Reading side-chain changes in a minibinder against a VRR-NUC domain-containing protein

Target, a VRR-NUC domain-containing protein: MAAEKNFENRVKAYLKSKGVWYIKYWGGARFTKSGIPDLLACVNGKFVAIELKAPNGKPSELQLYTIEQIKKAGGKAFVLYPKDFNKFKEWMEHEM

Starting binder, 66 residues in three helices: MTFEEYMEDLEELEKESKNESEKIMAKGSMVLYKIIYEGGDSLSDEEITELLAKIVKMNKEINKKQ

Predicted complex (target, then binder):
Amino acid sequence: MAAEKNFENRVKAYLKSKGVWYIKYWGGARFTKSGIPDLLACVNGKFVAIELKAPNGKPSELQLYTIEQIKKAGGKAFVLYPKDFNKFKEWMEHEM
Amino acid sequence: MTFEEYMEDLEELEKESKNESEKIMAKGSMVLYKIIYEGGDSLSDEEITELLAKIVKMNKEINKKQ
């Protein structure tokens, strides 16, 4: 079972149910090694980047670097675990 | 899925955009992915991140005007 893929599907279904516009990052070829977060969403005009992880997953140094550069540029970015999914949904509804 | 199919998906997302912030993200992402795809291994991980950060900054500036 691919726990991270299952979590990704849950997050995408949630975003779709709320009408949130987002881009699913494509991981083909050169892109599999980049630090670009899995989902790039527009929430009330704000750039929100989300790196999805399975419960035991750890972000790479490149993924963390990319998250910090997004934040420095004025966006929002973070790593999201399944245990925090309910908190994420609450946060999203306040931001919409 | 192929790169061309993905680019078509991004074009559709741009058409479905509801505001200038979404449009900037879609257009910027299409440009970024094309640069990465055409540039291959000649781009560093840092350069890719810098290009993404430019899209974020452009979105921030547009969001201030809304």

The target site includes strand residues Ile23, Lys24, Leu40, Cys42 and Phe47, loop residues Trp21, Tyr25, Trp26, Phe31 and Gly45, and a helical face from Leu62 to Ala73. All structures and effects here are computed by comparing predicted interfaces, and none is measured. Each trial mutates the parent, the best binder so far, and mutations always refer to the binder.

Problem 1. What follows from S17E in a loop and D45L in helix 3?

Solution. The variant scores far below the parent. Binder Ser17 grazes target Trp21 and Asp45 rests on target Leu62, but the variant has no reliable placement, so contacts cannot explain the loss.

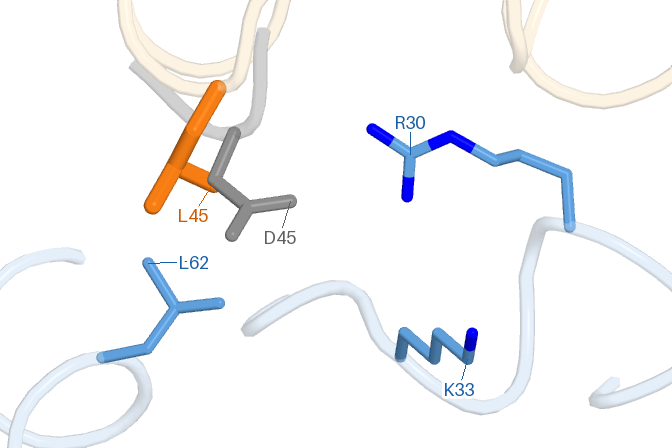
D45L overlaid on the parent's pose near target Arg30, Lys33 and Leu62, with the old side chain gray, the new orange and target residues blue. Here and below, any dashes link polar atoms that lie close in one sampled model; some don't hold up in repeat predictions, and the text doesn't count them.

Problem 2. How do S29M in helix 2 and E46F in helix 3 fare?

Solution. They are predicted to improve binding, and this variant becomes the parent. Both original residues hardly reach the target. Binder Met29 now lies against target Ile23, Tyr25 and Leu40, and Phe46 against target Tyr65, while binder Tyr33 gains a hydrogen bond to the target Trp26 backbone. Covering nonpolar surface probably helps, though the two mutations cannot be separated.

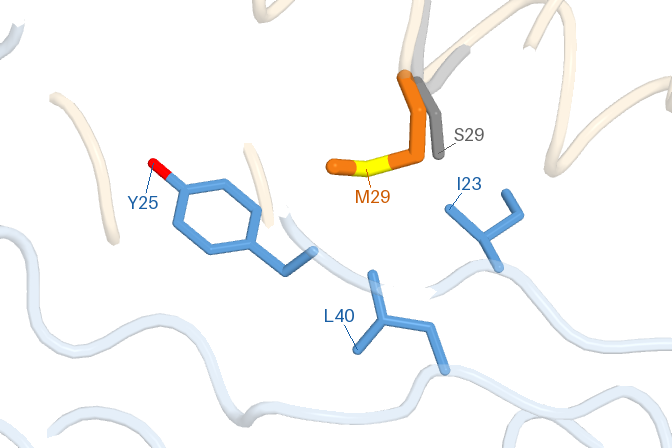
S29M beside target Ile23, Tyr25 and Leu40.

Problem 3. What do E22M and Y33F, both in helix 2, do?

Solution. The result is a predicted loss. Binder Met22 keeps the glutamate's contacts with target Trp21 and Cys42. Phe33, lacking a hydroxyl, loses the bond to the target Trp26 backbone and leans toward target Phe31. Binder Leu13 and Ser21 also lose hydrogen bonds, so the cost may be spread out.

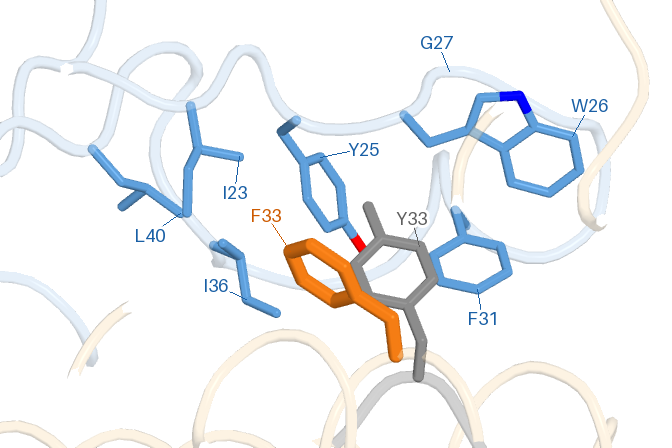
Y33F among target Tyr25, Trp26 and Phe31.

Problem 4. How does helix 1 respond to Y6F and L10R?

Solution. The pair is predicted to destabilize the complex greatly. Binder Phe6 still meets target Trp26 but loses the tyrosine's hydrogen bond to the target Lys24 backbone. Arg10 replaces leucine with a charged residue against nonpolar target Ile23. Either could be costly.

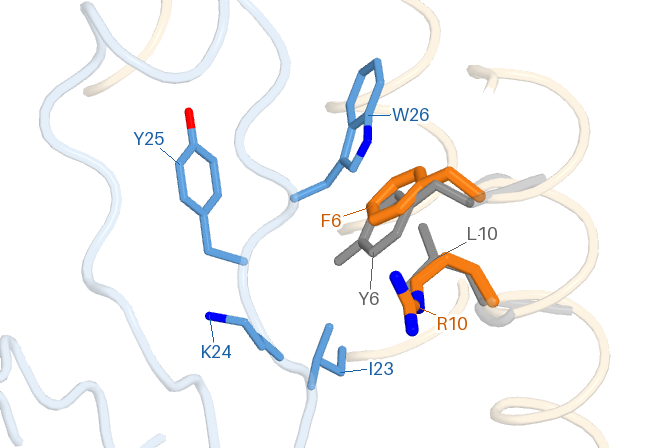
Y6F and L10R near target Ile23, Lys24 and Trp26.

Problem 5. What comes of N19Y in a loop and E22I in helix 2?

Solution. A large predicted loss follows. Binder Asn19 brushes target Cys42, whereas Tyr19 finds no lasting partner. Ile22 retains target Trp21 and Cys42, but binder Leu13 and Ser21 again lose hydrogen bonds, suggesting a shift in the neighbouring interface.

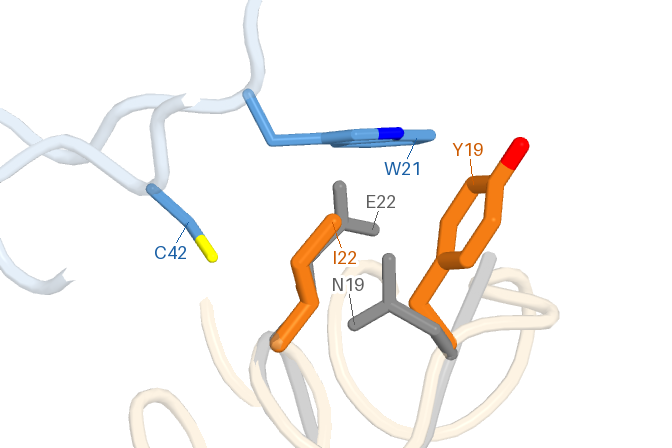
E22I and N19Y near target Trp21 and Cys42.

Problem 6. What about S17A in a loop with A53L in helix 3?

Solution. The variant scores level with the parent, which stays. Binder Ala17 only skims target Trp21, as serine does. Leu53 reaches target Gln69 and Ile70 where alanine makes little contact, yet the extra packing brings no net benefit.

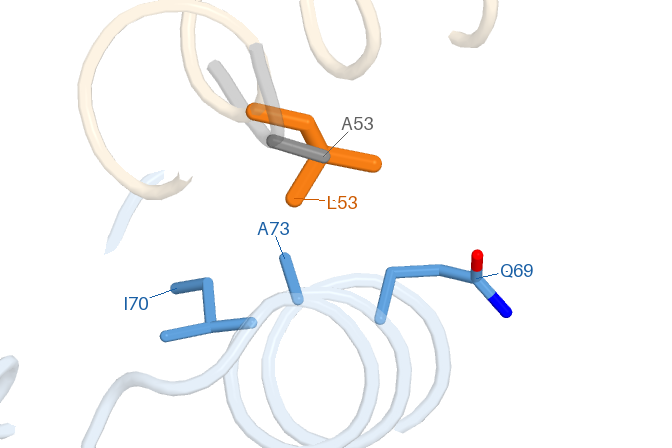
A53L beside target Gln69, Ile70 and Ala73.

Problem 7. What is the effect of K18R in a loop and K60Y in helix 3?

Solution. Predicted binding is essentially unchanged, and neither is kept. Binder Arg18 turns a faint contact into a hydrogen bond with the target Gly19 backbone, and Tyr60 covers target Gly74 as lysine does. Both positions seem tolerant.

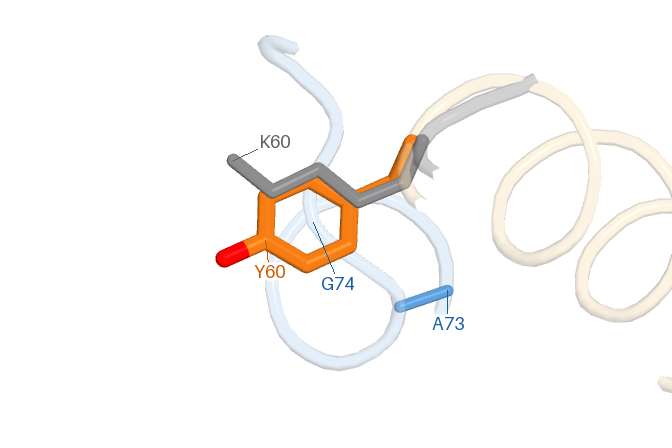
K60Y near target Ala73 and Gly74.

Problem 8. How do M29F and I36V in helix 2 compare?

Solution. They score about the same as the parent and are not adopted. Binder Phe29 keeps target Ile23 and Leu40, exchanging target Tyr25 for Phe47. The shorter Val36 still reaches target Phe31. Both positions apparently accept another hydrophobic shape.

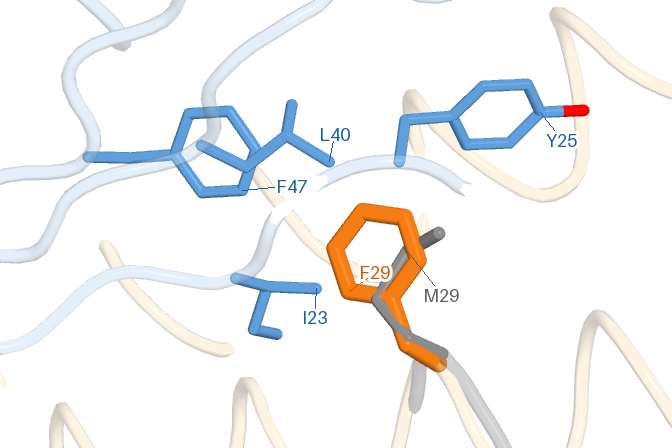
M29F among target Ile23, Tyr25, Leu40 and Phe47.

Problem 9. What follows from M25N in helix 2 and F46M in helix 3?

Solution. They are predicted to impair binding severely. Binder Met25 spans target Trp21, Leu40, Ala41, Cys42 and Phe47, but short, polar Asn25 reaches only Trp21 and Cys42. Since Met46 still meets target Tyr65, the underfilled pocket is the likelier cause.

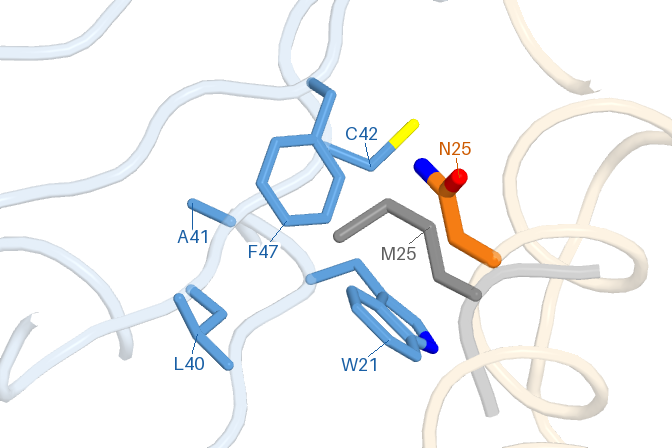
M25N facing target Trp21, Leu40, Ala41, Cys42 and Phe47.

Problem 10. How does helix 2 take A26L and Y33L?

Solution. The variant falls far below the parent. Binder Leu26 adds bulk against target Trp21 without finding new partners. Leu33 keeps target Tyr25 but gives up both packing and hydrogen bonding with target Trp26. Crowding and the missing bond may both contribute.

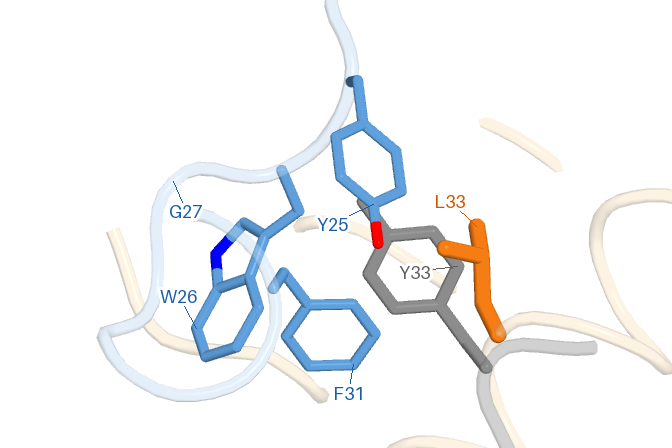
Y33L near target Tyr25, Trp26 and Phe31.

Problem 11. What do M25W in helix 2 and T49H in helix 3 do?

Solution. The predicted loss is large. Binder Trp25 adds target Tyr22, Ile23 and a hydrogen bond to the Ala41 backbone, but leaves Leu40. His49 keeps threonine's bond to target Thr66 and adds one to the target Ser34 backbone, while leaving Gln69. Binder Leu13 loses its bond to target Trp21, so the bulkier rings may displace existing contacts.

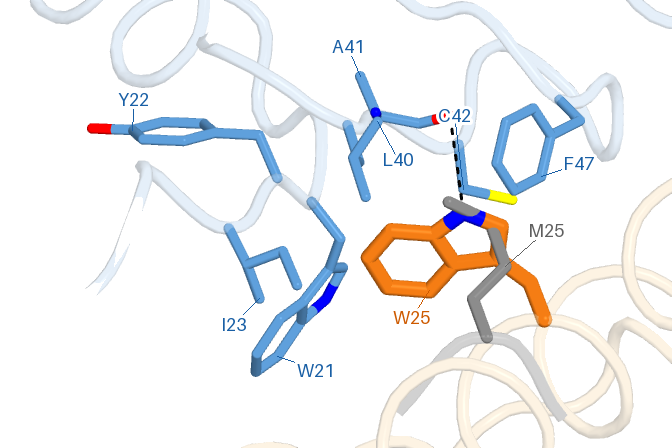
M25W among target Trp21, Tyr22, Ile23, Leu40, Ala41 and Phe47.

Problem 12. What happens with I48V and V56H in helix 3?

Solution. The pair is predicted to destabilize the complex severely. In the parent, binder Ile48 meets target Ile36, and Val56 nestles among target Phe47, Ile70 and Ala73. A larger, polar histidine may fit that recess poorly, but the variant's pose is too uncertain to tell.

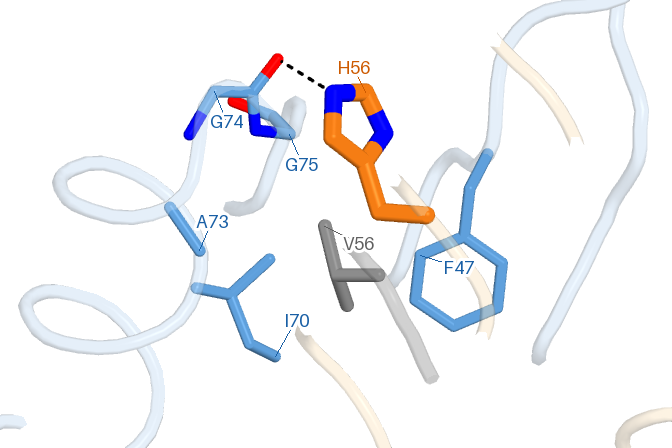
V56H near target Phe47, Ile70 and Ala73.

Problem 13. How do L10F in helix 1 and Y33F in helix 2 fare?

Solution. They score far below the parent. Binder Phe10 stays on target Ile23, while Phe33 again loses the bond to the target Trp26 backbone. That bond is absent from every Tyr33 replacement, which suggests it matters, although each comes with another mutation.

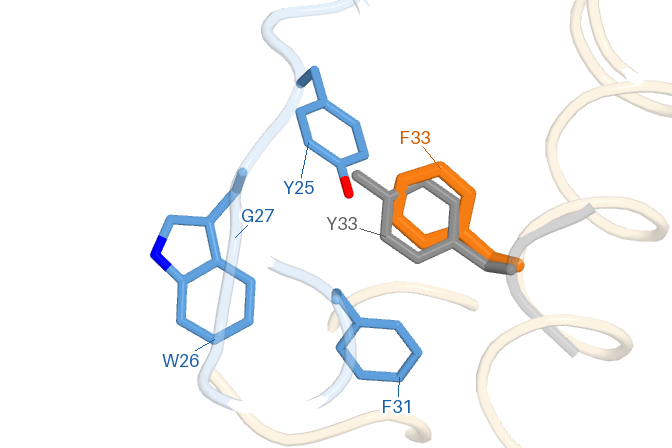
Y33F beside target Tyr25, Trp26 and Phe31.

Problem 14. What comes of S21Q in helix 2 and T49I in helix 3?

Solution. This is a predicted gain, and both pass into the new parent. Binder Ile49 gives up threonine's hydrogen bond to target Thr66 but keeps its packing on target Tyr65, Thr66 and Gln69 and adds Leu62. Gln21 stays against target Gly45 without serine's backbone bond, while binder Asn63 gains one there. Broader nonpolar contact plausibly outweighs the lost bonds.

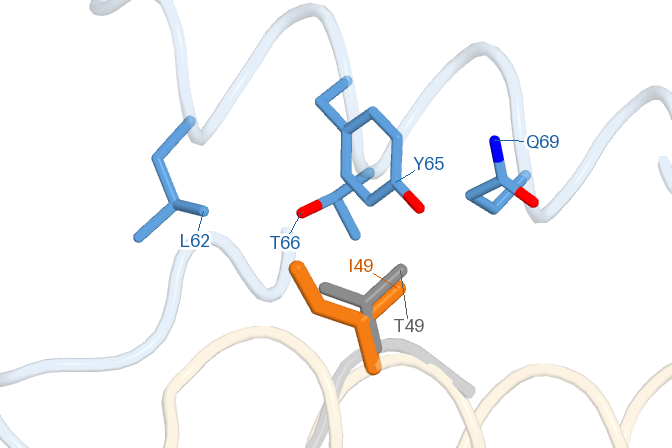
T49I against target Leu62, Tyr65, Thr66 and Gln69.

Problem 15. What about S17E in a loop with V56L in helix 3?

Solution. They are predicted to impair binding greatly, and no dependable pose emerges. Leucine may overfill binder Val56's place among target Phe47, Ile70 and Ala73. However, S17E also appears in trial 1, which likewise loses its pose, so either mutation could be responsible.

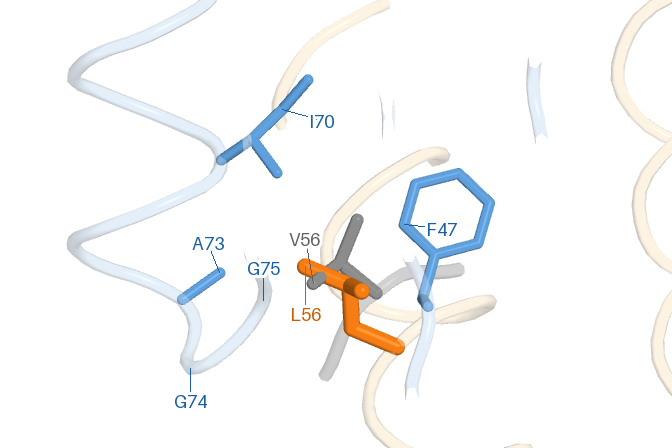
V56L near target Phe47, Ile70 and Ala73.

Problem 16. What is the effect of S17G in a loop and I48M in helix 3?

Solution. The variant ties with the parent, which is retained. Binder Gly17 remains marginal beside target Trp21. Met48 settles on target Ser34, which isoleucine only brushes, with no evident benefit.

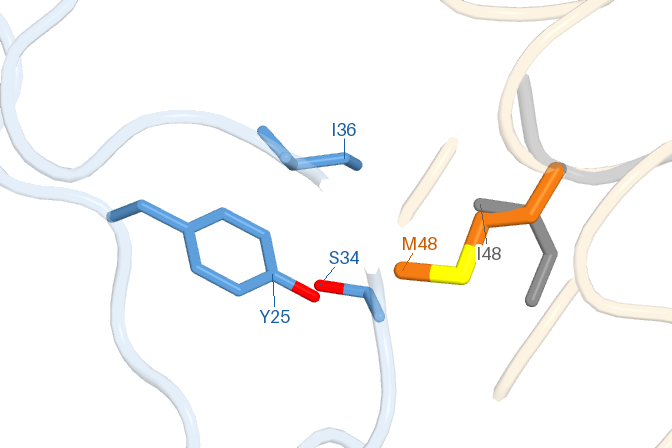
I48M near target Tyr25, Ser34 and Ile36.

Problem 17. How do L13K in helix 1 and E22Y in helix 2 fare?

Solution. They bring a large predicted loss. Binder Tyr22 extends the glutamate's contacts to target Tyr22 and Ile23. Lys13, however, loses leucine's packing on target Trp21 and Ile23 and its backbone hydrogen bond to Trp21. Losing that anchor probably outweighs the added contact.

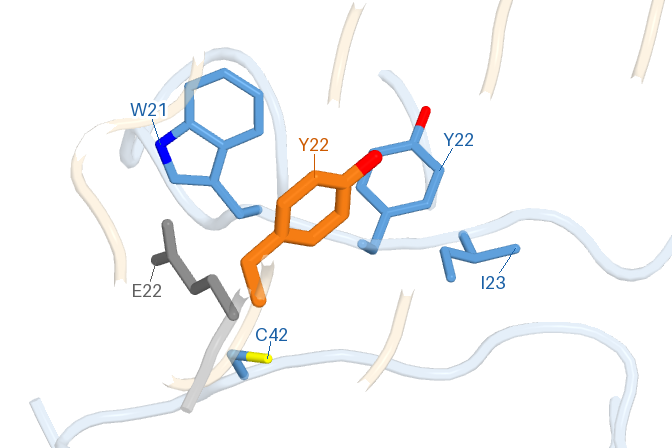
E22Y near target Trp21, Tyr22, Ile23 and Cys42.

The best design comes from trial 14 and carries S21Q, S29M, E46F and T49I. It scores far above the start, with a confidently predicted interface.

Final binder: MTFEEYMEDLEELEKESKNEQEKIMAKGMMVLYKIIYEGGDSLSDFEIIELLAKIVKMNKEINKKQ

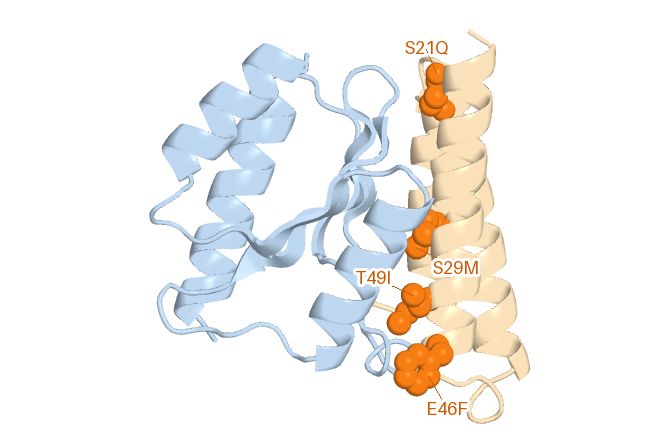
The final complex, with the target pale blue, the binder pale orange and side chains that differ from the start as orange spheres.

The predictions favor well-fitted hydrophobic side chains on two target surfaces, though paired mutations leave individual credit uncertain. On the strands and adjoining Trp21, they favor leucine at binder positions 10 and 13, methionine at 25, and methionine or phenylalanine at 29. Along the target helix, they favor phenylalanine at binder position 46, isoleucine at 49 and a compact valine at 56. Binder Tyr6 and Tyr33 supply hydrogen bonds to the target backbone at Lys24 and Trp26, and binder Asn59 and Asn63 do so at target Gly45.

The predictions argue against removing those tyrosine hydroxyls, placing charge at binder position 10 or 13, greatly resizing Met25, or enlarging Ala26 or Val56. They also favor keeping binder Glu22 and a small residue at 17. Extra contacts are a poor trade when they disturb established ones, especially that of binder Leu13 with target Trp21.